# Designing a Minibinder for an F420-Dependent Oxidoreductase

A tryptophan in a target loop sat between the two ends of the starting binder, a three-helix protein of 65 residues. The target was a TIGR03618 family F420-dependent PPOX class oxidoreductase from a Dehalococcoidia bacterium, possibly a single domain of it. All structures and binding effects described here were computed, not measured.

Target sequence: MAELSEDARHLLEEPNLASFVTLMKDGTPHVTPTWVDHDGTHVLINTVVGHQKALNVERNKHVAVMVMDRSNGGRYVQVRGRVVEIIGGQVAFDSIEKLSQKYRGASYPRREGEERLMLKILPEHITGQGGGRGRGGSRWGQAS

Starting binder: DDDDDDDAFEAFLLDESVRRNFFRSALILLIEFSKSKKLKVNIEELKKEVQEGWDSFVKDPGYAQ

The predicted pose of the binder on its target:
């Protein structure tokens, strides 16, 4: 189990685009840009019931996320981990609303019948540059 | 009259550096994650996956997630 450093949490709080990787049924990877958040311990990703990433994580909990500073490509964090909780309902909707405000500065226009899921990702391996230590002594970049 | 507020977020996504950073980071992540799971890597298929993910996202970023 790895912990998010303060610098990693800042990267996740800032409006930087994330890359989110999940596994298809045949074991090949699927990737999209996503908005991202955290709760201090978990990386938080929001998706829609029935979308490919939602189907993938229902089947296989192993995922990866990379967040790169939008203004400095040398500042980034890469997280490999597992989806440990999938939360729907009002919690998931509040999450996408918060993300919409963070990235667009506007409320999220929910489509009729749209059901949201908040994925809680527990980090297992963290690497990056400008960040702190990840699990078990991994270090990158400006550790000193 | 123009609605400049609607264009600000689209302008961010059209910034070539934003797209380039996503492509670089996504491809790196795909390769590293694939290696960690001992998956076969086909670079052209990975590039196609990244492009499709980007194209879908920029059309409707909130819903595409």
């Amino acid at each position: 189990m790895a912990e998010l450093s303060e610098d990693a949490r800042h990267l996740l709080e800032e409006p930087n685009l994330a890359s989110f990787v999940t596994l298809m049924k045949d074991g090949t990877p699927h990737v999209t840009p996503t908005w991202v958040d955290h709760d201090g311990t978990h990386v938080l990703i929001n998706t829609v019931v029935g979308h490919q990433k939602a189907l993938n994580v229902e089947r296989n909990k192993h995922v990866a996320v990379m967040v790169m500073d939008r203004s400095n490509g040398g500042r980034y964090v890469q997280v490999r981990g597992r989806v440990v909780e999938i939360i729907g309902g009002q919690v998931a909707f509040d999450s996408i609303e918060k993300l919409s405000q963070k990235y667009r500065g506007a409320s999220y226009p929910r489509r009729e019948g749209e059901e949201r899921l908040m994925l809680k990702i527990l980090p297992e391996h963290i690497t990056g540059q400008g960040g702190g230590r990840g699990r078990g002594g991994s270090r990158w970049g400006q550790a000193s | 009259d123009d609605d400049d507020d609607d264009d600000a977020f689209e302008a961010f996504l059209l910034d070539e550096s934003v797209r380039r950073n996503f492509f670089r980071s996504a491809l790196i992540l795909l390769i590293e994650f694939s290696k960690s799971k001992k998956l076969k890597v086909n670079i052209e298929e990975l590039k196609k996956e990244v492009q499709e993910g980007w194209d879908s996202f920029v059309k409707d970023p909130g819903y595409a997630q």

The binder's second helix lay across the target's strands, while its first helix and C-terminal tail approached that tryptophan, W35. Each mutant was built on the current lead, initially the starting design, and compared with it.

## 1. F57T

Binder F57, in helix 3, rested against target L17 and P33. In the model, threonine left the binder about as good at binding. It kept P33 but lost L17, suggesting that the large ring was dispensable. The mutation was not retained.

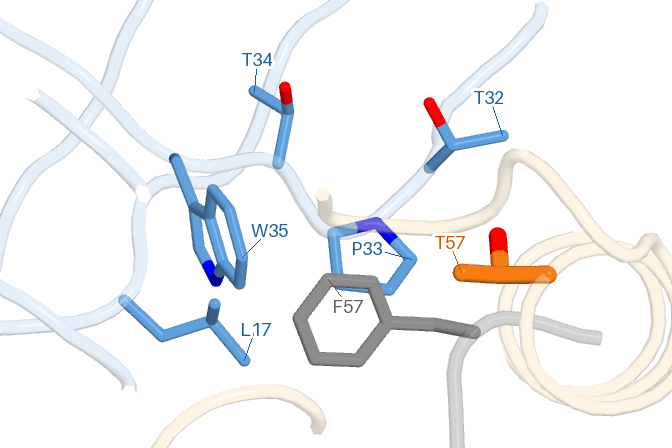
F57T near target L17, P33 and W35, with the old side chain gray, the new one orange and target residues blue. These views use one predicted model apiece and draw its polar contacts as dashes; the text goes by what most predictions agree on, which may be fewer bonds.

## 2. E32R and E49Y

Binder E32, in helix 2, grazed target Q78, and E49, in helix 3, lay against target H30. Judged against the current lead, the pair conferred little change in predicted binding. The arginine hydrogen-bonded to Q78 and the tyrosine met target T28 and P29, but these contacts brought no net benefit, and the lead stood.

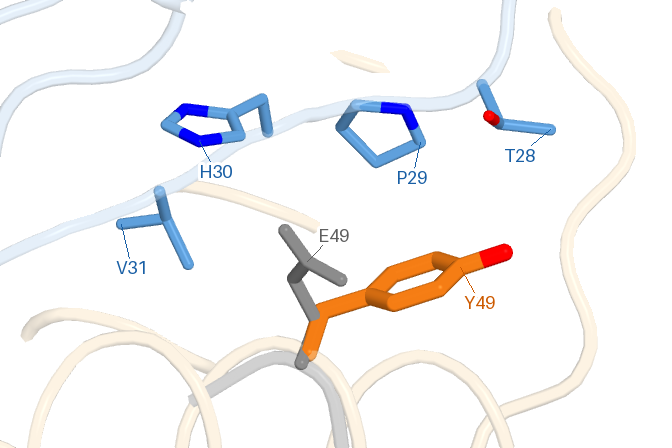
E49Y beside target T28, P29, H30 and V31.

## 3. F33G

Binder F33, in helix 2, nestled among target V21, L23, H62, V63, A64 and R80. Its replacement by glycine was predicted to reduce affinity. Glycine made no lasting contact, probably leaving this largely nonpolar patch uncovered, and its flexibility may also have weakened the helix.

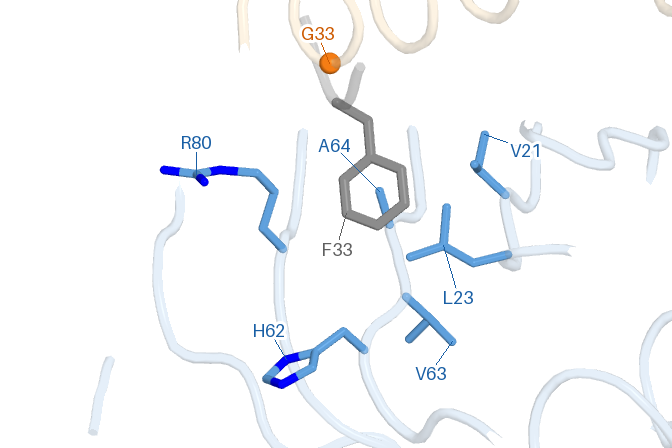
F33G amid target V21, L23, H62, V63, A64 and R80.

## 4. V18I and A26I

In helix 2, binder V18 brushed target L17, and A26 brushed target S19 and V31. This mutant was classified computationally as affinity-reducing. I18 grazed target R70 and I26 pressed against V31, while binder L30 lost target V21. Extra bulk may have shifted the helix, although neither mutation was tested alone.

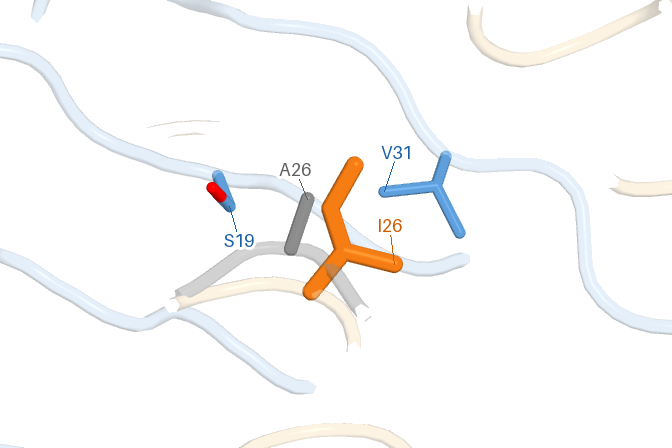
A26I next to target S19 and V31.

## 5. F22L and L39S

Binder F22, in helix 2, covered target S19, T32 and P33, while loop residue L39 touched target G27. The two mutations appeared to leave the modelled binder worse at binding. L22 reached only P33, and S39 made no persistent contact. Reduced nonpolar coverage was a plausible cause, but the share of each mutation was unknown.

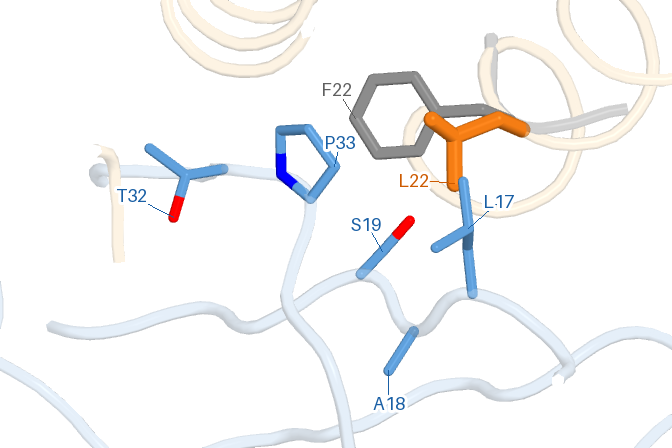
F22L facing target L17, S19, T32 and P33.

## 6. L30F and Q65W

Binder L30, in helix 2, contacted target V21, P29 and V31. The terminal Q65 lay against target T34 and W35 and hydrogen-bonded to the W35 backbone, while its own backbone bonded to target T47, H51 and K53.

Relative to the current lead, the pair conferred diminished predicted binding. F30 kept only P29, and W65 settled against target H51 and Q52, with backbone hydrogen bonds to Q52 and K53. Either larger ring may have fitted poorly.

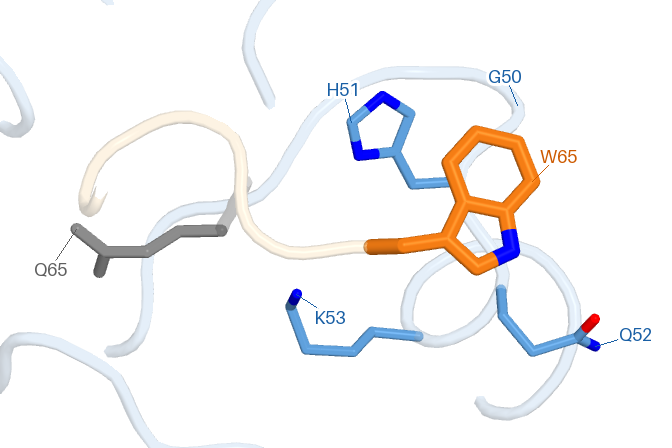
Q65W near target H51, Q52 and K53, with the old binder laid onto the new pose.

## 7. V18I and S34P

Binder V18 and S34, both in helix 2, lightly touched target L17 and P29, respectively. The double mutation was expected to lower affinity. I18 leaned on target R70, and P34 had no stable contact. Proline lacks the amide hydrogen needed within a helix and may have distorted this one, but V18I, shared with mutant 4, could also have contributed.

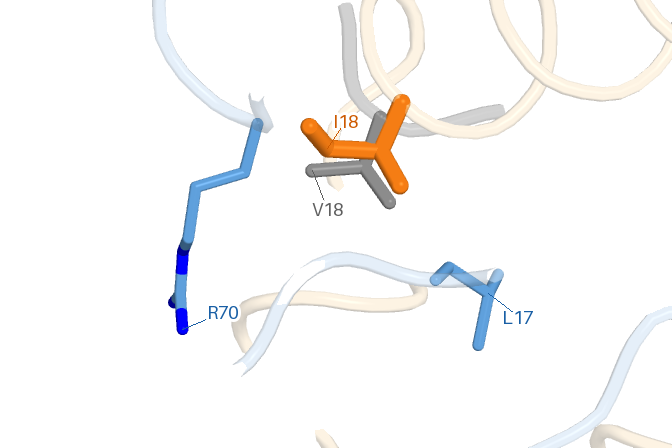
V18I with target L17 and R70.

## 8. F9Y

Binder F9, in helix 1, sat against target W35, Y103 and R104. The tyrosine mutant was classified computationally as affinity-enhancing and became the current lead. Y9 preserved those contacts and added a hydrogen bond to W35, so its hydroxyl probably supplied a polar anchor without sacrificing ring packing. Elsewhere, the backbone of binder A26 bonded to target S19, and binder I28 met target M66.

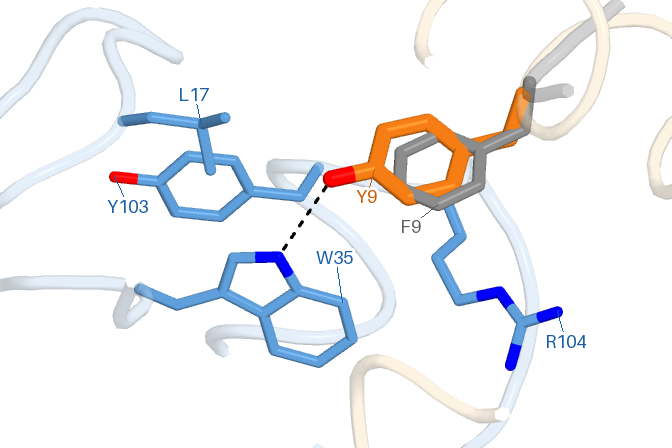
F9Y among target L17, W35, Y103 and R104.

## 9. Y9L and Q65L

Binder Y9 contacted target W35, Y103 and R104, and Q65 anchored the tail, both hydrogen-bonding to W35. In the model, the two leucines left the binder worse at binding. Both made only glancing contacts, and binder Y63 lost target V48 and E114. Leucine offers neither a flat ring nor a polar side chain, which probably mattered, though the two effects could not be separated.

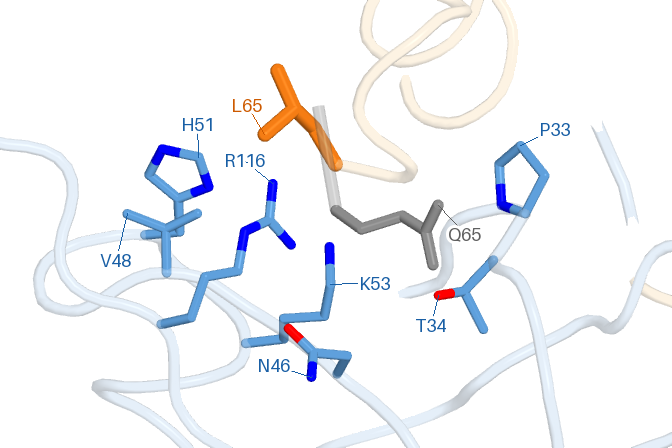
Q65L near target T34, V48, H51, K53 and R116.

## 10. F12W

Binder F12, in helix 1, lay against target R70. Compared with the current lead, tryptophan conferred weaker predicted binding. It still met R70, while binder Y63 lost target V48. The local contacts did not explain the decline.

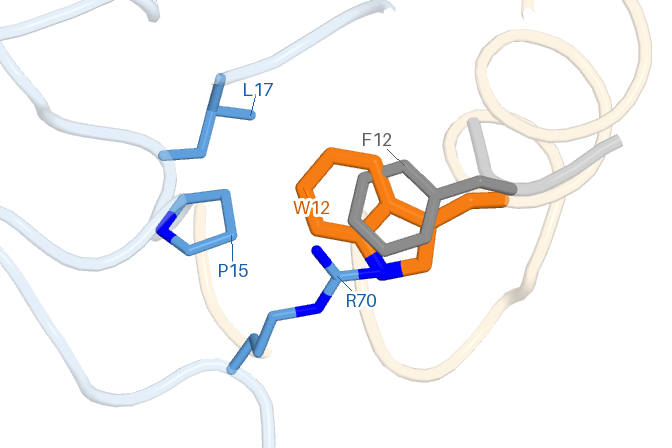
F12W beside target P15, L17 and R70.

## 11. R24M and E32K

In helix 2, binder R24 skimmed target M68 and G73, and E32 skimmed target Q78. Together the mutations were predicted to reduce affinity. M24 made no lasting contact and K32 remained marginal, while binder S25, I28 and F33 lost target M68, M66 and R80, respectively. The helix may have sat less snugly. Positive charge at position 32 was an insufficient explanation, since mutant 2 had tolerated arginine.

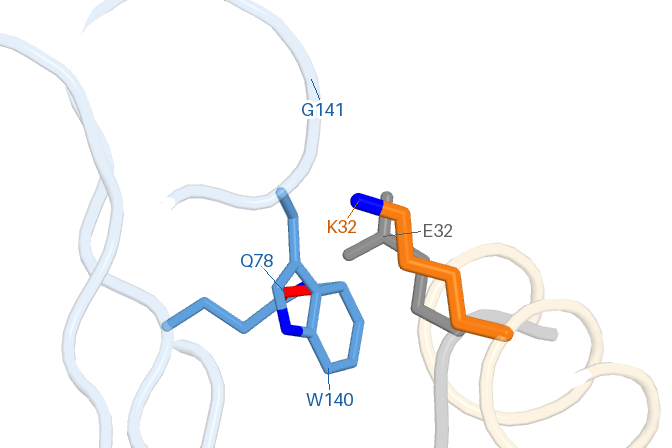
E32K near target Q78, W140 and G141.

## 12. K37R and V41F

Binder K37, in helix 2, touched target H62, whereas loop residue V41 had no consistent target contact. The mutant was classified computationally as affinity-enhancing and became the current lead, carrying both mutations alongside F9Y.

R37 stayed against H62, binder F33 also engaged that histidine, and F41 remained off the interface. Arginine's flat guanidinium group may have suited the histidine ring, or phenylalanine may have steadied the binder's fold. Neither mutation could be credited alone.

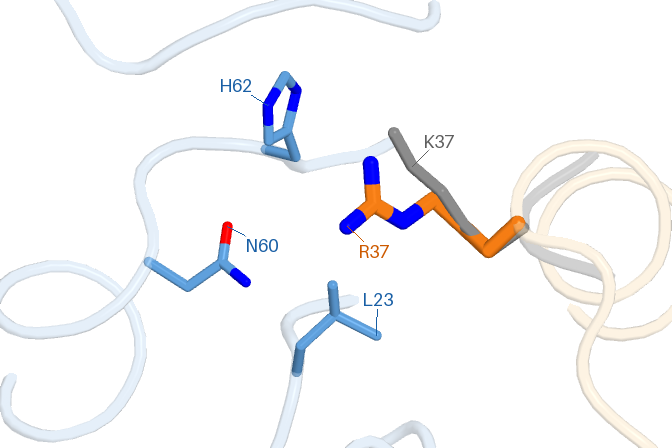
K37R with target L23, N60 and H62.

## 13. F12W and E32S

Binder F12 rested on target R70, and E32 now lay against target Q78. The pair appeared to leave the modelled binder about as good at binding, and it was not retained. W12 touched target L17 as well as R70, and S32 hydrogen-bonded to Q78. Since F12W alone had been unfavorable in the previous lead, either E32S or the changed background may have offset its cost.

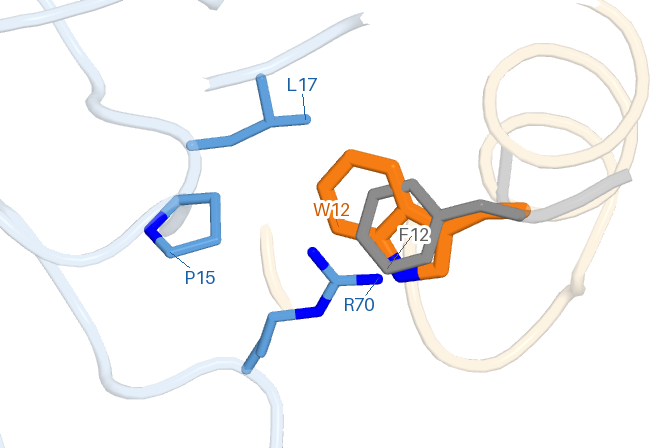
F12W alongside target P15, L17 and R70.

## 14. E49I

In the current lead, binder E49 only skirted target P29, H30 and V31. Isoleucine conferred no clear change in predicted binding and was set aside. It gained packing against P29, while binder F57 and P61 lost target W35, and binder G62 lost its backbone bond to target R116. As in mutant 2, a less polar residue here brought no net gain.

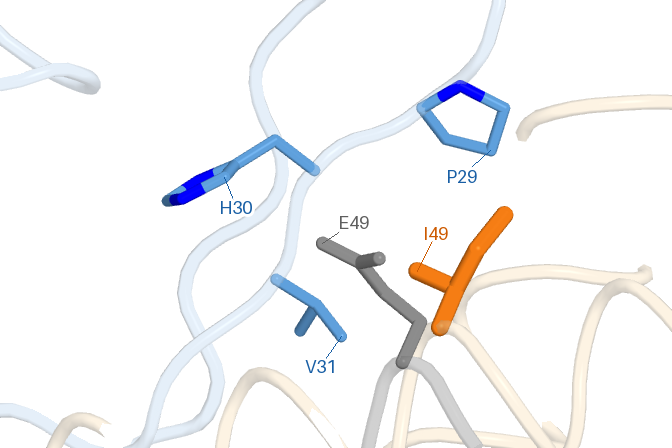
E49I facing target P29, H30 and V31.

## 15. D60Q

Binder D60, in the tail, formed a salt bridge with target R111. Glutamine was expected to reduce affinity. Q60 merely brushed target H51, and binder P61 lost target W35. The missing charge pair was the likelier cause, because P61 had lost the same contact in mutants 13 and 14 without a net penalty.

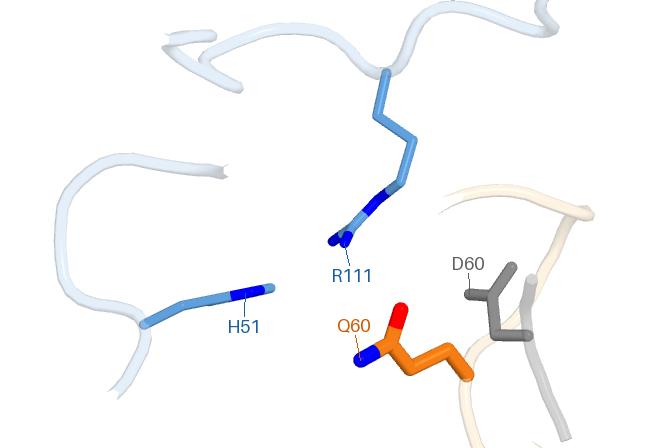
D60Q near target H51 and R111.

## 16. W54Y

Binder W54, in helix 3, lay against target L17. The tyrosine mutant was classified computationally as affinity-reducing. Y54 only grazed L17 and P33, and binder S25 lost target M66. The broader indole probably filled this nonpolar space better and may have supported helix 2.

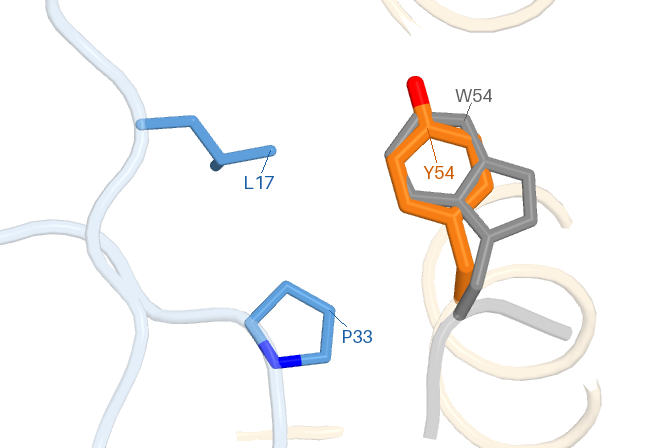
W54Y beside target L17 and P33.

## 17. N21E

Binder N21, in helix 2, touched target M68 and hydrogen-bonded to the backbone of target R70. In the model, glutamate left the binder worse at binding. E21 kept M68 but lost the hydrogen bond, probably because it is longer than asparagine and its carboxylate cannot serve as a donor.

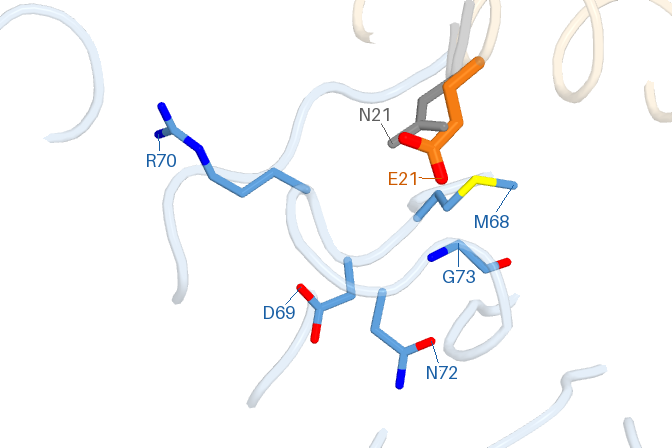
N21E near target M68, D69, R70, N72 and G73.

## The final design and its interface

The best design was mutant 12, carrying F9Y, K37R and V41F. It was predicted to bind far better than the starting design, with a confidently modelled interface.

Final binder: DDDDDDDAYEAFLLDESVRRNFFRSALILLIEFSKSRKLKFNIEELKKEVQEGWDSFVKDPGYAQ

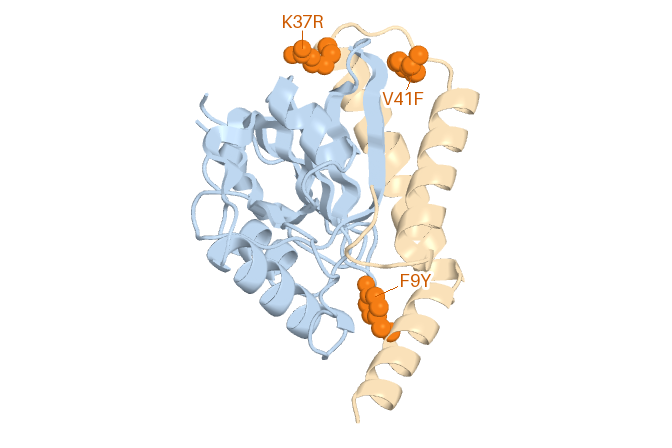
The final complex, with the target pale blue, the binder pale orange and side chains differing from the start as orange spheres.

The predictions favored a nonpolar face on binder helix 2. F33 covered the patch around target V21, L23 and A64, flanked by L29 and L30, with F22 over target T32 and P33. F33 had the most direct support, since L29 was never varied and the other two changed only in pairs. In helix 3, tryptophan at position 54 was preferred against target L17.

Around this core, the predictions favored matched polar groups on the binder: tyrosine at 9 for target W35, asparagine at 21 for the R70 backbone, and aspartate at 60 for R111. R37 and F41 were favored as a pair. Glutamine remained at 65, although its modelled contacts had shifted to target H51, Q52 and K53. Binder positions 32, 49 and 57 tolerated some substitutions without benefit.

The predictions argued against stripping the ring from position 33, enlarging F12 alone, or removing the polar anchors. More tentatively, they disfavored proline or added bulk on the binding face of helix 2.